# Designing a minibinder against a Paenibacillus aceris dockerin

The binder covers a largely hydrophobic surface on the target's helices, bordered by loops that carry charged and polar side chains and a tyrosine. The target is a dockerin type I domain-containing protein from Paenibacillus aceris, and the binder is a 76-residue minibinder.

Target sequence: MSPGKLRILGVHFGDKQARPNGPLFSIGLTAKASVQSGVGMASVSALTVANKEGTEQQLQGGSYAVQIGSGDKMQLNALIAEAQGVISTAVEGSHVGEYPAGSKAILQAAIDKALQAANDPTIGQDLINQAIAELSAKLQAFRNAVITSIVGDFTNDGKTSVGDLALMVKAYGKTQADTDWNDWKKFDLNNDHVIDIVDLSMLARLIMNDDL

Starting binder sequence: MEYFYLKERKSGRARLYRRRDGRFRLLGRFDVLQEARDALADALLEYADGRAAVSEAYDRERGEETLRIRILDDDD

In silico complex, binder last:
């Protein structure tokens, strides 16, 4: 018997006829511990059947792909570790360098889903690649959500305070009719083309609510 | 309690006051409105990390607009 080949002989005895269609048999396969993960092929190449009178007929064989073990998880596991590191150091809040409330929960849910794929001992490479793409997209969305500016932070000190109000006061009374309006229009918080008490009041409210 | 009052008239003249503990102090008189606004901005820098409330009032008889800035305590 040649290695890697199996010959199966099925015989039906007596006058009863075999079923004309349906499964004849199934073969259970167990990969040896030394076999690397991948896709193996099983084929049927010499299929002969015979009727009650001994008349033989050759049938067409087939080939079947068999997944052995799981796909390569190295990249998925590395991405999970990166995402876990990112979430562990991130702070939710309202200041520059912080993340909006709920951002960590969204990323954690994505990490948990990726872990389910990583813990599946027979997951194929296509699903591993999909898990990588999904977690990578969620990690990028998380990084893009970082707060990089604060409304009313004209001093660029990471908060809104009286120092910012001092800058706006210099623009008090400026309008779109002023030839230097482009220098002042950043203080027009309600976009009405006038810097007045409304803008000052909006900034003062932001200053009072900075920790919110 | 600290307040700043910027009083501007239609003539283009302005006065800047500080009110501290109920006492007013004139910080300056200005013939150019921008100079008064710059002076107010400079005065606010003492409280640059602080918080403030703002309001405005108009005196029709004097033709005078008053911008009031109240400096808030950290515990308020």
């Amino acid at each position: 018997m040649s290695p890697g080949k199996l010959r199966i002989l099925g015989v039906h005895f007596g006058d009863k006829q075999a079923r004309p269609n349906g499964p004849l048999f199934s073969i259970g396969l167990t990969a040896k511990a030394s076999v690397q993960s991948g896709v193996g092929m099983a084929s049927v190449s010499a299929l002969t059947v015979a009727n009650k009178e001994g008349t033989e007929q050759q049938l067409q064989g087939g080939s079947y792909a068999v997944q052995i073990g799981s796909g390569d998880k190295m990249q998925l596991n590395a991405l999970i570790a990166e995402a876990q590191g990112v979430i562990s150091t991130a702070v939710e809040g309202s200041h520059v360098g912080e993340y909006p409330a709920g951002s960590k929960a969204i990323l954690q849910a994505a990490i948990d889903k990726a872990l389910q794929a990583a813990n599946d001992p027979t997951i194929g490479q296509d699903l591993i690649n999909q898990a990588i793409a999904e977690l990578s997209a969620k990690l990028q969305a998380f990084r893009n959500a970082v707060i990089t500016s604060i409304v009313g932070d004209f001093t660029n000190d990471g908060k809104t305070s009286v120092g910012d109000l001092a800058l706006m006061v210099k623009a008090y009374g400026k309008t779109q009719a002023d030839t230097d309006w482009n220098d002042w229009k950043k203080f027009d918080l309600n976009n009405d083309h006038v810097i007045d008490i409304v803008d000052l009041s909006m900034l003062a409210r932001l200053i009072m609510n900075d920790d919110l | 309690m600290e307040y700043f009052y910027l009083k501007e008239r239609k003539s283009g003249r302005a006065r800047l006051y500080r009110r501290r503990d109920g006492r007013f102090r004139l910080l300056g008189r200005f013939d150019v409105l921008q100079e008064a606004r710059d002076a107010l901005a400079d005065a606010l820098l003492e409280y640059a990390d602080g918080r403030a409330a703002v309001s405005e009032a108009y005196d029709r008889e004097r033709g005078e607009e008053t911008l009031r800035i109240r400096i808030l305590d950290d515990d308020d």

All structures and outcomes here are computed predictions, plausible but not verified by measurement.

At the start, the binder's first helix lies across target V162, A166, V169, K170 and Y172. The following loop meets target D157, K159 and S161, while strands 4 and 5 reach target L165, Y172 and the helical stretch from I197 to M208. Each step alters the parent sequence, meaning the best design so far.

Step 1. It seems from the prediction that the variant with E56R and L72R binds about as strongly as the parent sequence. On strand 4, binder R56 loses the glutamate's hydrogen bond to target Y172 but still rests against I197. On strand 5, binder R72 lies against target M208 as the leucine does. Arginine's long hydrocarbon stem may preserve enough packing at both sites. Neither change is kept.

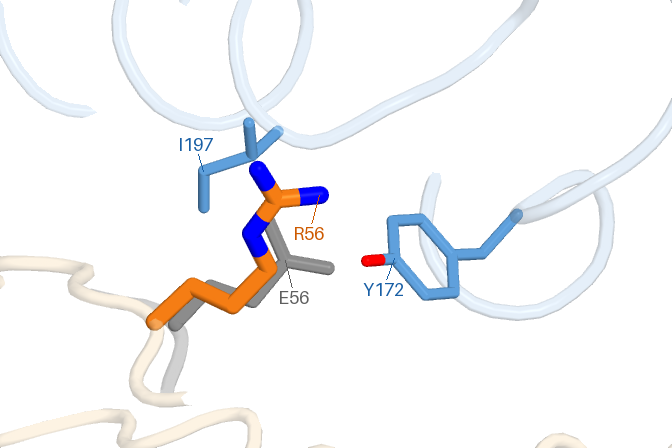
E56R is shown with the old side chain in gray, the new one in orange, and target Y172 and I197 in blue. Only one of the repeated predictions is pictured each time, with dashes for its possible hydrogen bonds; the description keeps to bonds found in a majority of the models.

Step 2. Binding is evaluated for L40E, which is predicted to hurt it badly. Binder L40, in the first helix, sits against target V169, and the variant cannot be placed reliably on the target. A likely reason is that a carboxylate must shed water to occupy this spot, and valine offers no polar partner in return. Leucine stays.

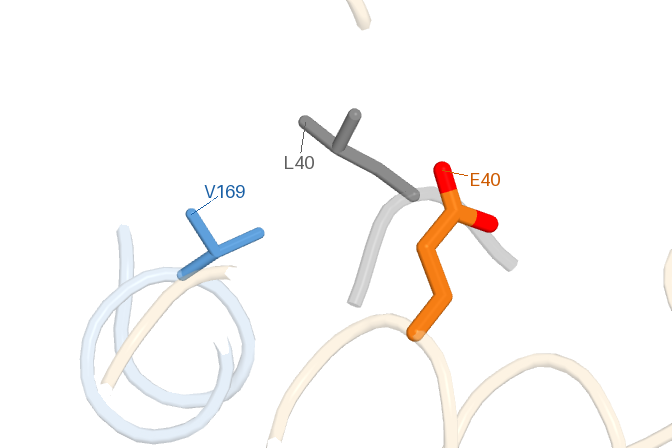
L40E is overlaid on the parent sequence's pose, beside target V169.

Step 3. Were the binder to take on S11D and R51K, the expected result would be an improvement in binding. Binder position 11, in a loop, has no consistent contact with the target before or after. On strand 4, binder K51 keeps the arginine's packing against target I207 and adds packing against M208, a hydrogen bond to the M208 backbone and a salt bridge to D211. These contacts suggest that lysine suits the site, although neither change is tested alone. Both enter the parent sequence.

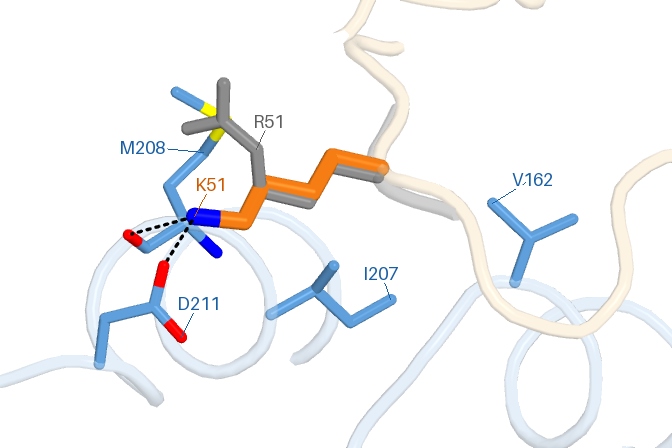
R51K is shown with target V162, I207, M208 and D211.

Step 4. The A41W variant should, by prediction, bind far less tightly than the parent sequence. Binder A41 tucks its methyl group from the helix against target A166 and K170. With tryptophan, no dependable arrangement of the complex emerges, probably because the helices approach too closely to admit a double ring. The change is dropped.

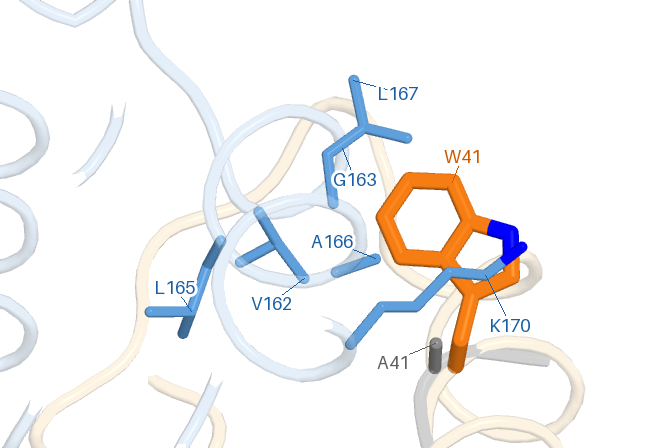
A41W is overlaid on the parent sequence's pose, among target residues including A166 and K170.

Step 5. For the L40D variant, the computed affinity declines sharply. The binder again gives up the leucine that meets target V169, and its placement again becomes uncertain. Both acidic residues fare poorly despite their different lengths, which suggests that this site needs a nonpolar side chain. L40 is retained.

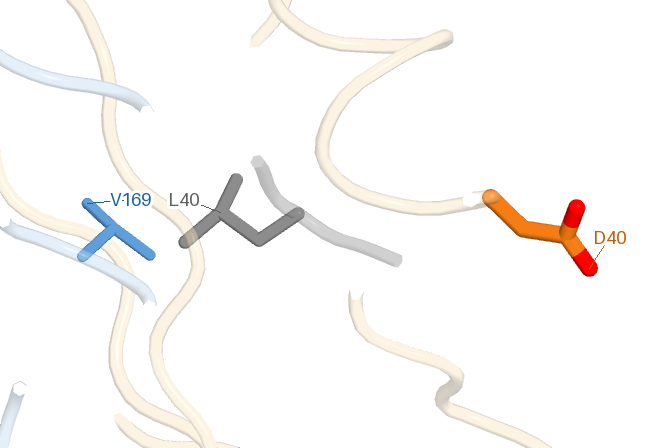
L40D is overlaid on the parent sequence's pose, next to target V169.

Step 6. It seems that the variant with L45A and D49L binds less strongly than the parent sequence, as modelled. In the helix, binder L45 grazes target A166, whereas alanine makes no lasting contact. In the loop, binder D49 forms a salt bridge with target K159 while lying near the like-charged D157, and leucine only brushes these and nearby residues. Losing the salt bridge may outweigh both the relief from repulsion and a new hydrogen bond from binder K51 to the target D210 backbone, but L45A could share the blame. Neither change is carried forward.

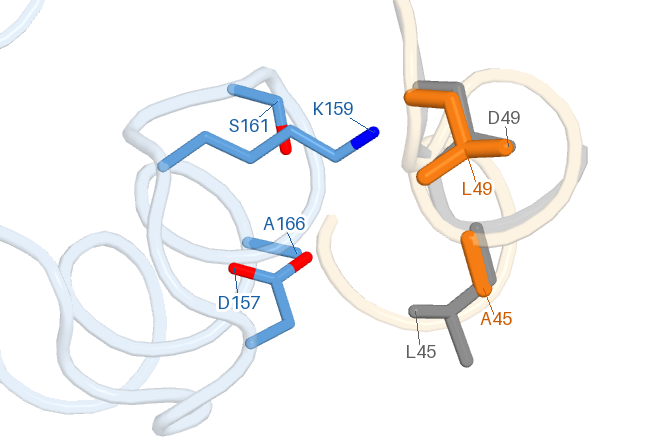
D49L and L45A are shown with target D157, K159, S161 and A166.

Step 7. Binding is evaluated for A48D with L72F, a pair predicted to help. In the loop, binder A48 reaches target S161, V162 and G163 through its backbone alone. D48 also hydrogen-bonds to these residues, but now engages S161 with its side chain, at the price of sitting near target D157. Binder F72 lies against target M208 as the leucine does, and aromatic rings often pair well with methionine. Elsewhere, binder D49 is no longer close to target D157 and binder L45 settles against target A166, although binder G50 loses its backbone bond to target V162. Either change could supply the gain, and both are kept.

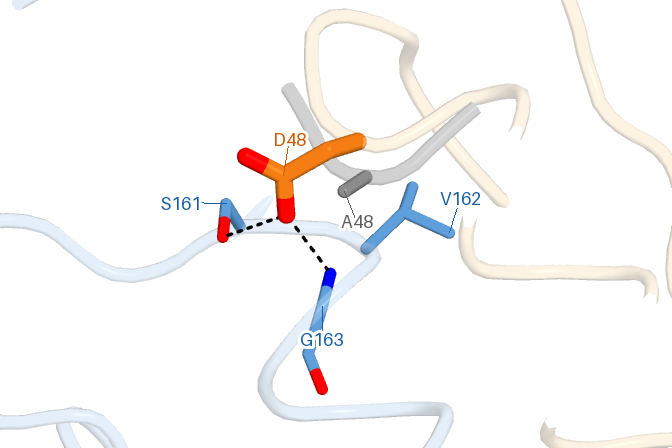
A48D is shown with target S161, V162 and G163.

Step 8. The R37K variant is expected to bind more tightly than the parent sequence. At this position in the binder's helix, both arginine and lysine lie against target Y172 and hydrogen-bond to its backbone. Binder E56 regains its hydrogen bond to that tyrosine, while binder D48 loses a backbone bond to target V162 and binder I69 eases away from target L165. These exchanges do not clearly explain the gain. K37 joins the parent sequence.

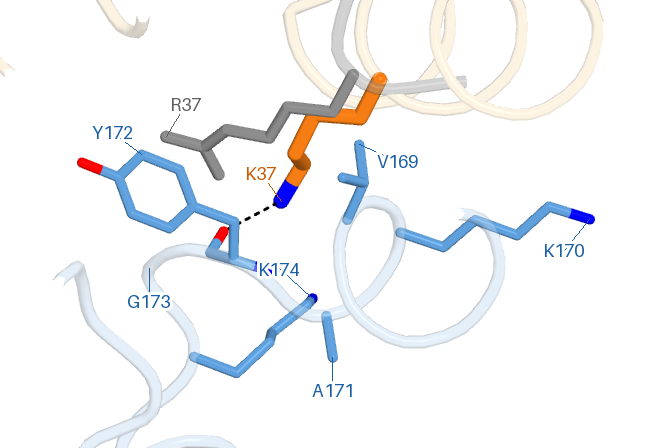
R37K is shown beside the target segment from V169 to K174, including Y172.

Step 9. For the variant with E56I and L67D, the predicted affinity declines steeply. Binder E56 hydrogen-bonds to target Y172 and touches I197, while binder L67, on strand 5, nestles against target Y172 and L200. The variant yields no trustworthy complex. Since position 56 tolerates arginine in step 1, a charge at the hydrophobic site of L67 is the likelier cause, though it is not isolated. Both changes are discarded.

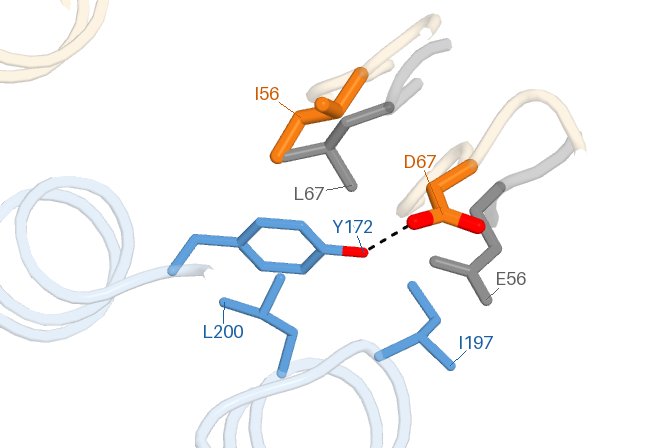
L67D and E56I are shown with target Y172, I197 and L200.

Step 10. Were the binder to take on K37W and A52R, the predicted result would be a large loss of binding. Tryptophan removes the binder amine that bonds to the target Y172 backbone. Binder A52, on strand 4, lightly touches target V162, L165, A204 and M208, so arginine brings bulk and charge into nonpolar surroundings. Either could be harmful, and there is no reliable structure of the bound variant to consult. The parent sequence stands.

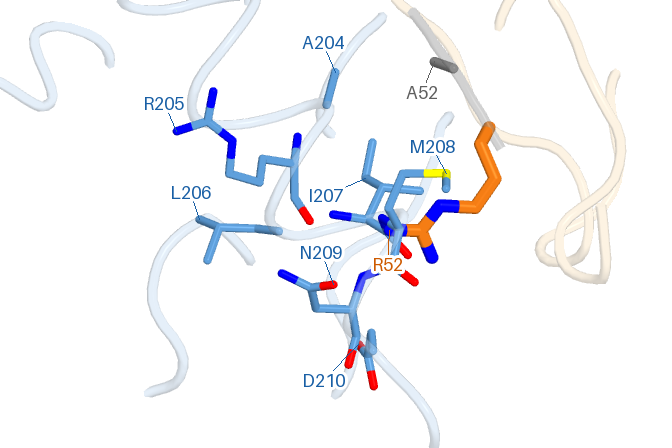
A52R is overlaid on the parent sequence's pose, beside target residues A204 to D210.

Step 11. It seems from the modelling that the I69R variant binds far less strongly than the parent sequence. Binder I69, on strand 5, makes only glancing contact with target L165 and V169, yet with arginine the binder finds no convincing position. A lightly touching residue can still face a hydrophobic space, where a long, charged side chain is presumably costly. Isoleucine stays.

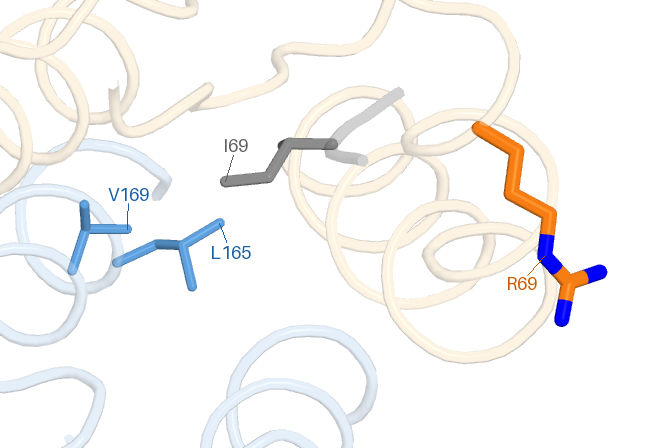
I69R is overlaid on the parent sequence's pose, near target L165 and V169.

Step 12. Binding is evaluated for K37F with G50A, which together are predicted to hurt it severely. Binder F37 rests against target V169 and Y172 but cannot make lysine's hydrogen bond. In the loop, binder G50 skims target V162 and I207, whereas A50 packs against V162 and bonds to its backbone. Meanwhile, the side chains of binder D48 and E56 lose their hydrogen bonds to target S161 and Y172, respectively. The added packing and backbone bonds apparently do not repay these losses, and neither change is kept.

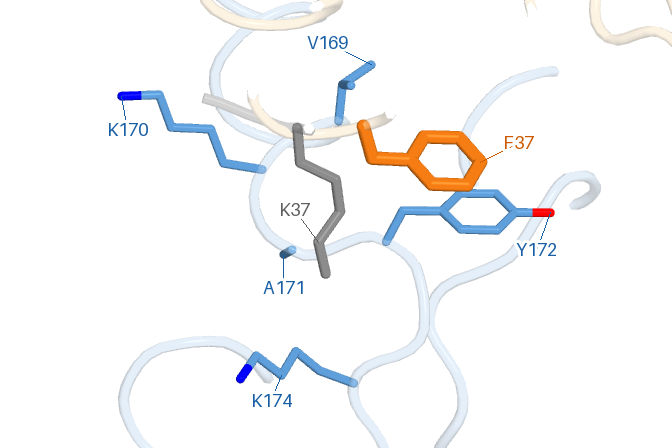
K37F is shown with target V169, K170, A171, Y172 and K174.

Step 13. Were the binder to take on Q34M and K37Y, the computed result would be a major loss of binding. In the helix, binder Q34 hydrogen-bonds to the target K170 backbone, while methionine merely brushes K170 and Y172. Binder Y37 lies against target V169 and Y172 without lysine's bond to the backbone. Losing both polar anchors may explain the decline, which comes despite a new salt bridge from binder D42 to target K170. Both changes are dropped.

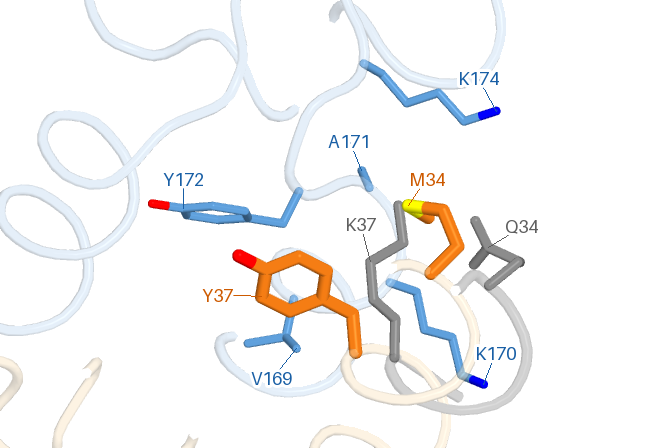
K37Y and Q34M are shown with target residues including V169, K170 and Y172.

Step 14. The K37L variant should, by prediction, bind less tightly than the parent sequence. Binder L37 contacts target V169 and Y172 but has no side-chain donor for the Y172 backbone, and binder L67 loses its packing against that tyrosine. This single change supports the inference that a hydrogen bond at position 37 is worth more than extra hydrophobic contact, though that cannot explain lysine's advantage over arginine. K37 remains.

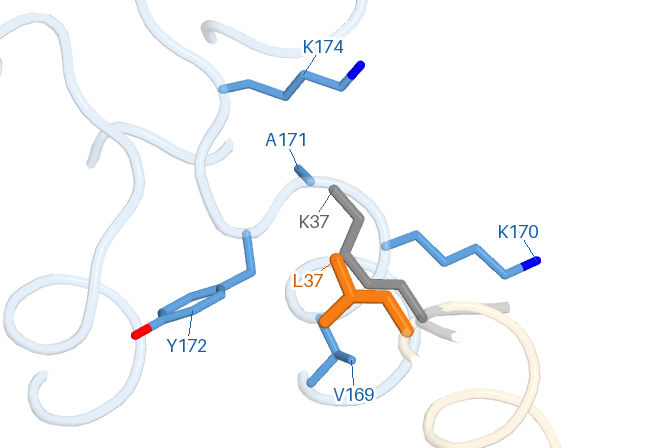
K37L is shown with target V169, K170, A171, Y172 and K174.

Step 15. For the variant with L45F and E56A, the predicted affinity holds about steady. Binder F45 extends the leucine's contact with target A166 to G163 and L167. Binder A56 still touches target I197 but gives up the hydrogen bond to Y172. A gain may cancel a loss, or both changes may matter little. Neither is adopted.

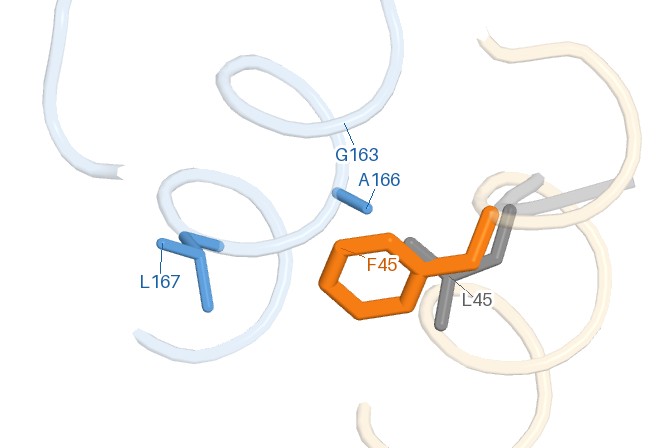
L45F is shown with target G163, A166 and L167.

The best design is the one from step 8. It carries S11D, R37K, A48D, R51K and L72F, has a confidently modelled interface, and is predicted to bind far better than the starting design.

Final binder sequence: MEYFYLKERKDGRARLYRRRDGRFRLLGRFDVLQEAKDALADALLEYDDGKAAVSEAYDRERGEETLRIRIFDDDD

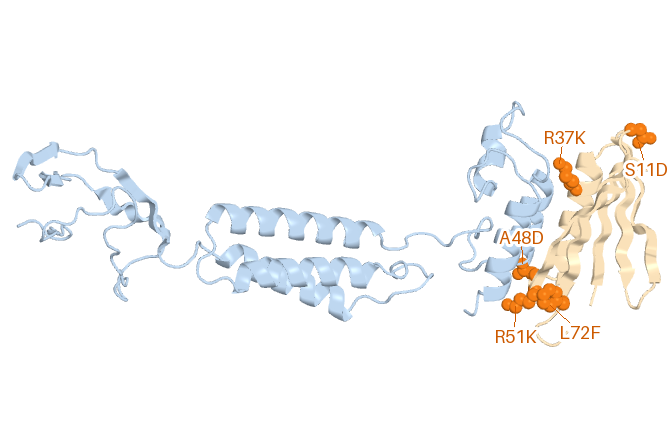
The final complex is shown with the target in pale blue, the binder in pale orange, and the side chains that differ from the start as orange spheres.

For this target, the predictions favor a close-fitting nonpolar center. That means leucine at binder position 40 against target V169, a small residue at binder 41 against target A166 and K170, and hydrophobic residues at binder 67 and 69 facing target Y172, L200 and L165.

Around that center, they favor polar anchors. Binder K37 bonds to the target Y172 backbone, the only improvement traced to a single change. Paired changes also support lysine at binder 51 and phenylalanine at 72 near target M208, and aspartates at binder 48 and 49 beside target K159 and S161. Binder position 56 appears more tolerant. The predictions argue against acids at binder 40, great bulk at 41, arginine at 69 and leucine at 37. With less certainty, because other changes accompany them, they also argue against aromatics at 37, arginine at 52 and aspartate at 67.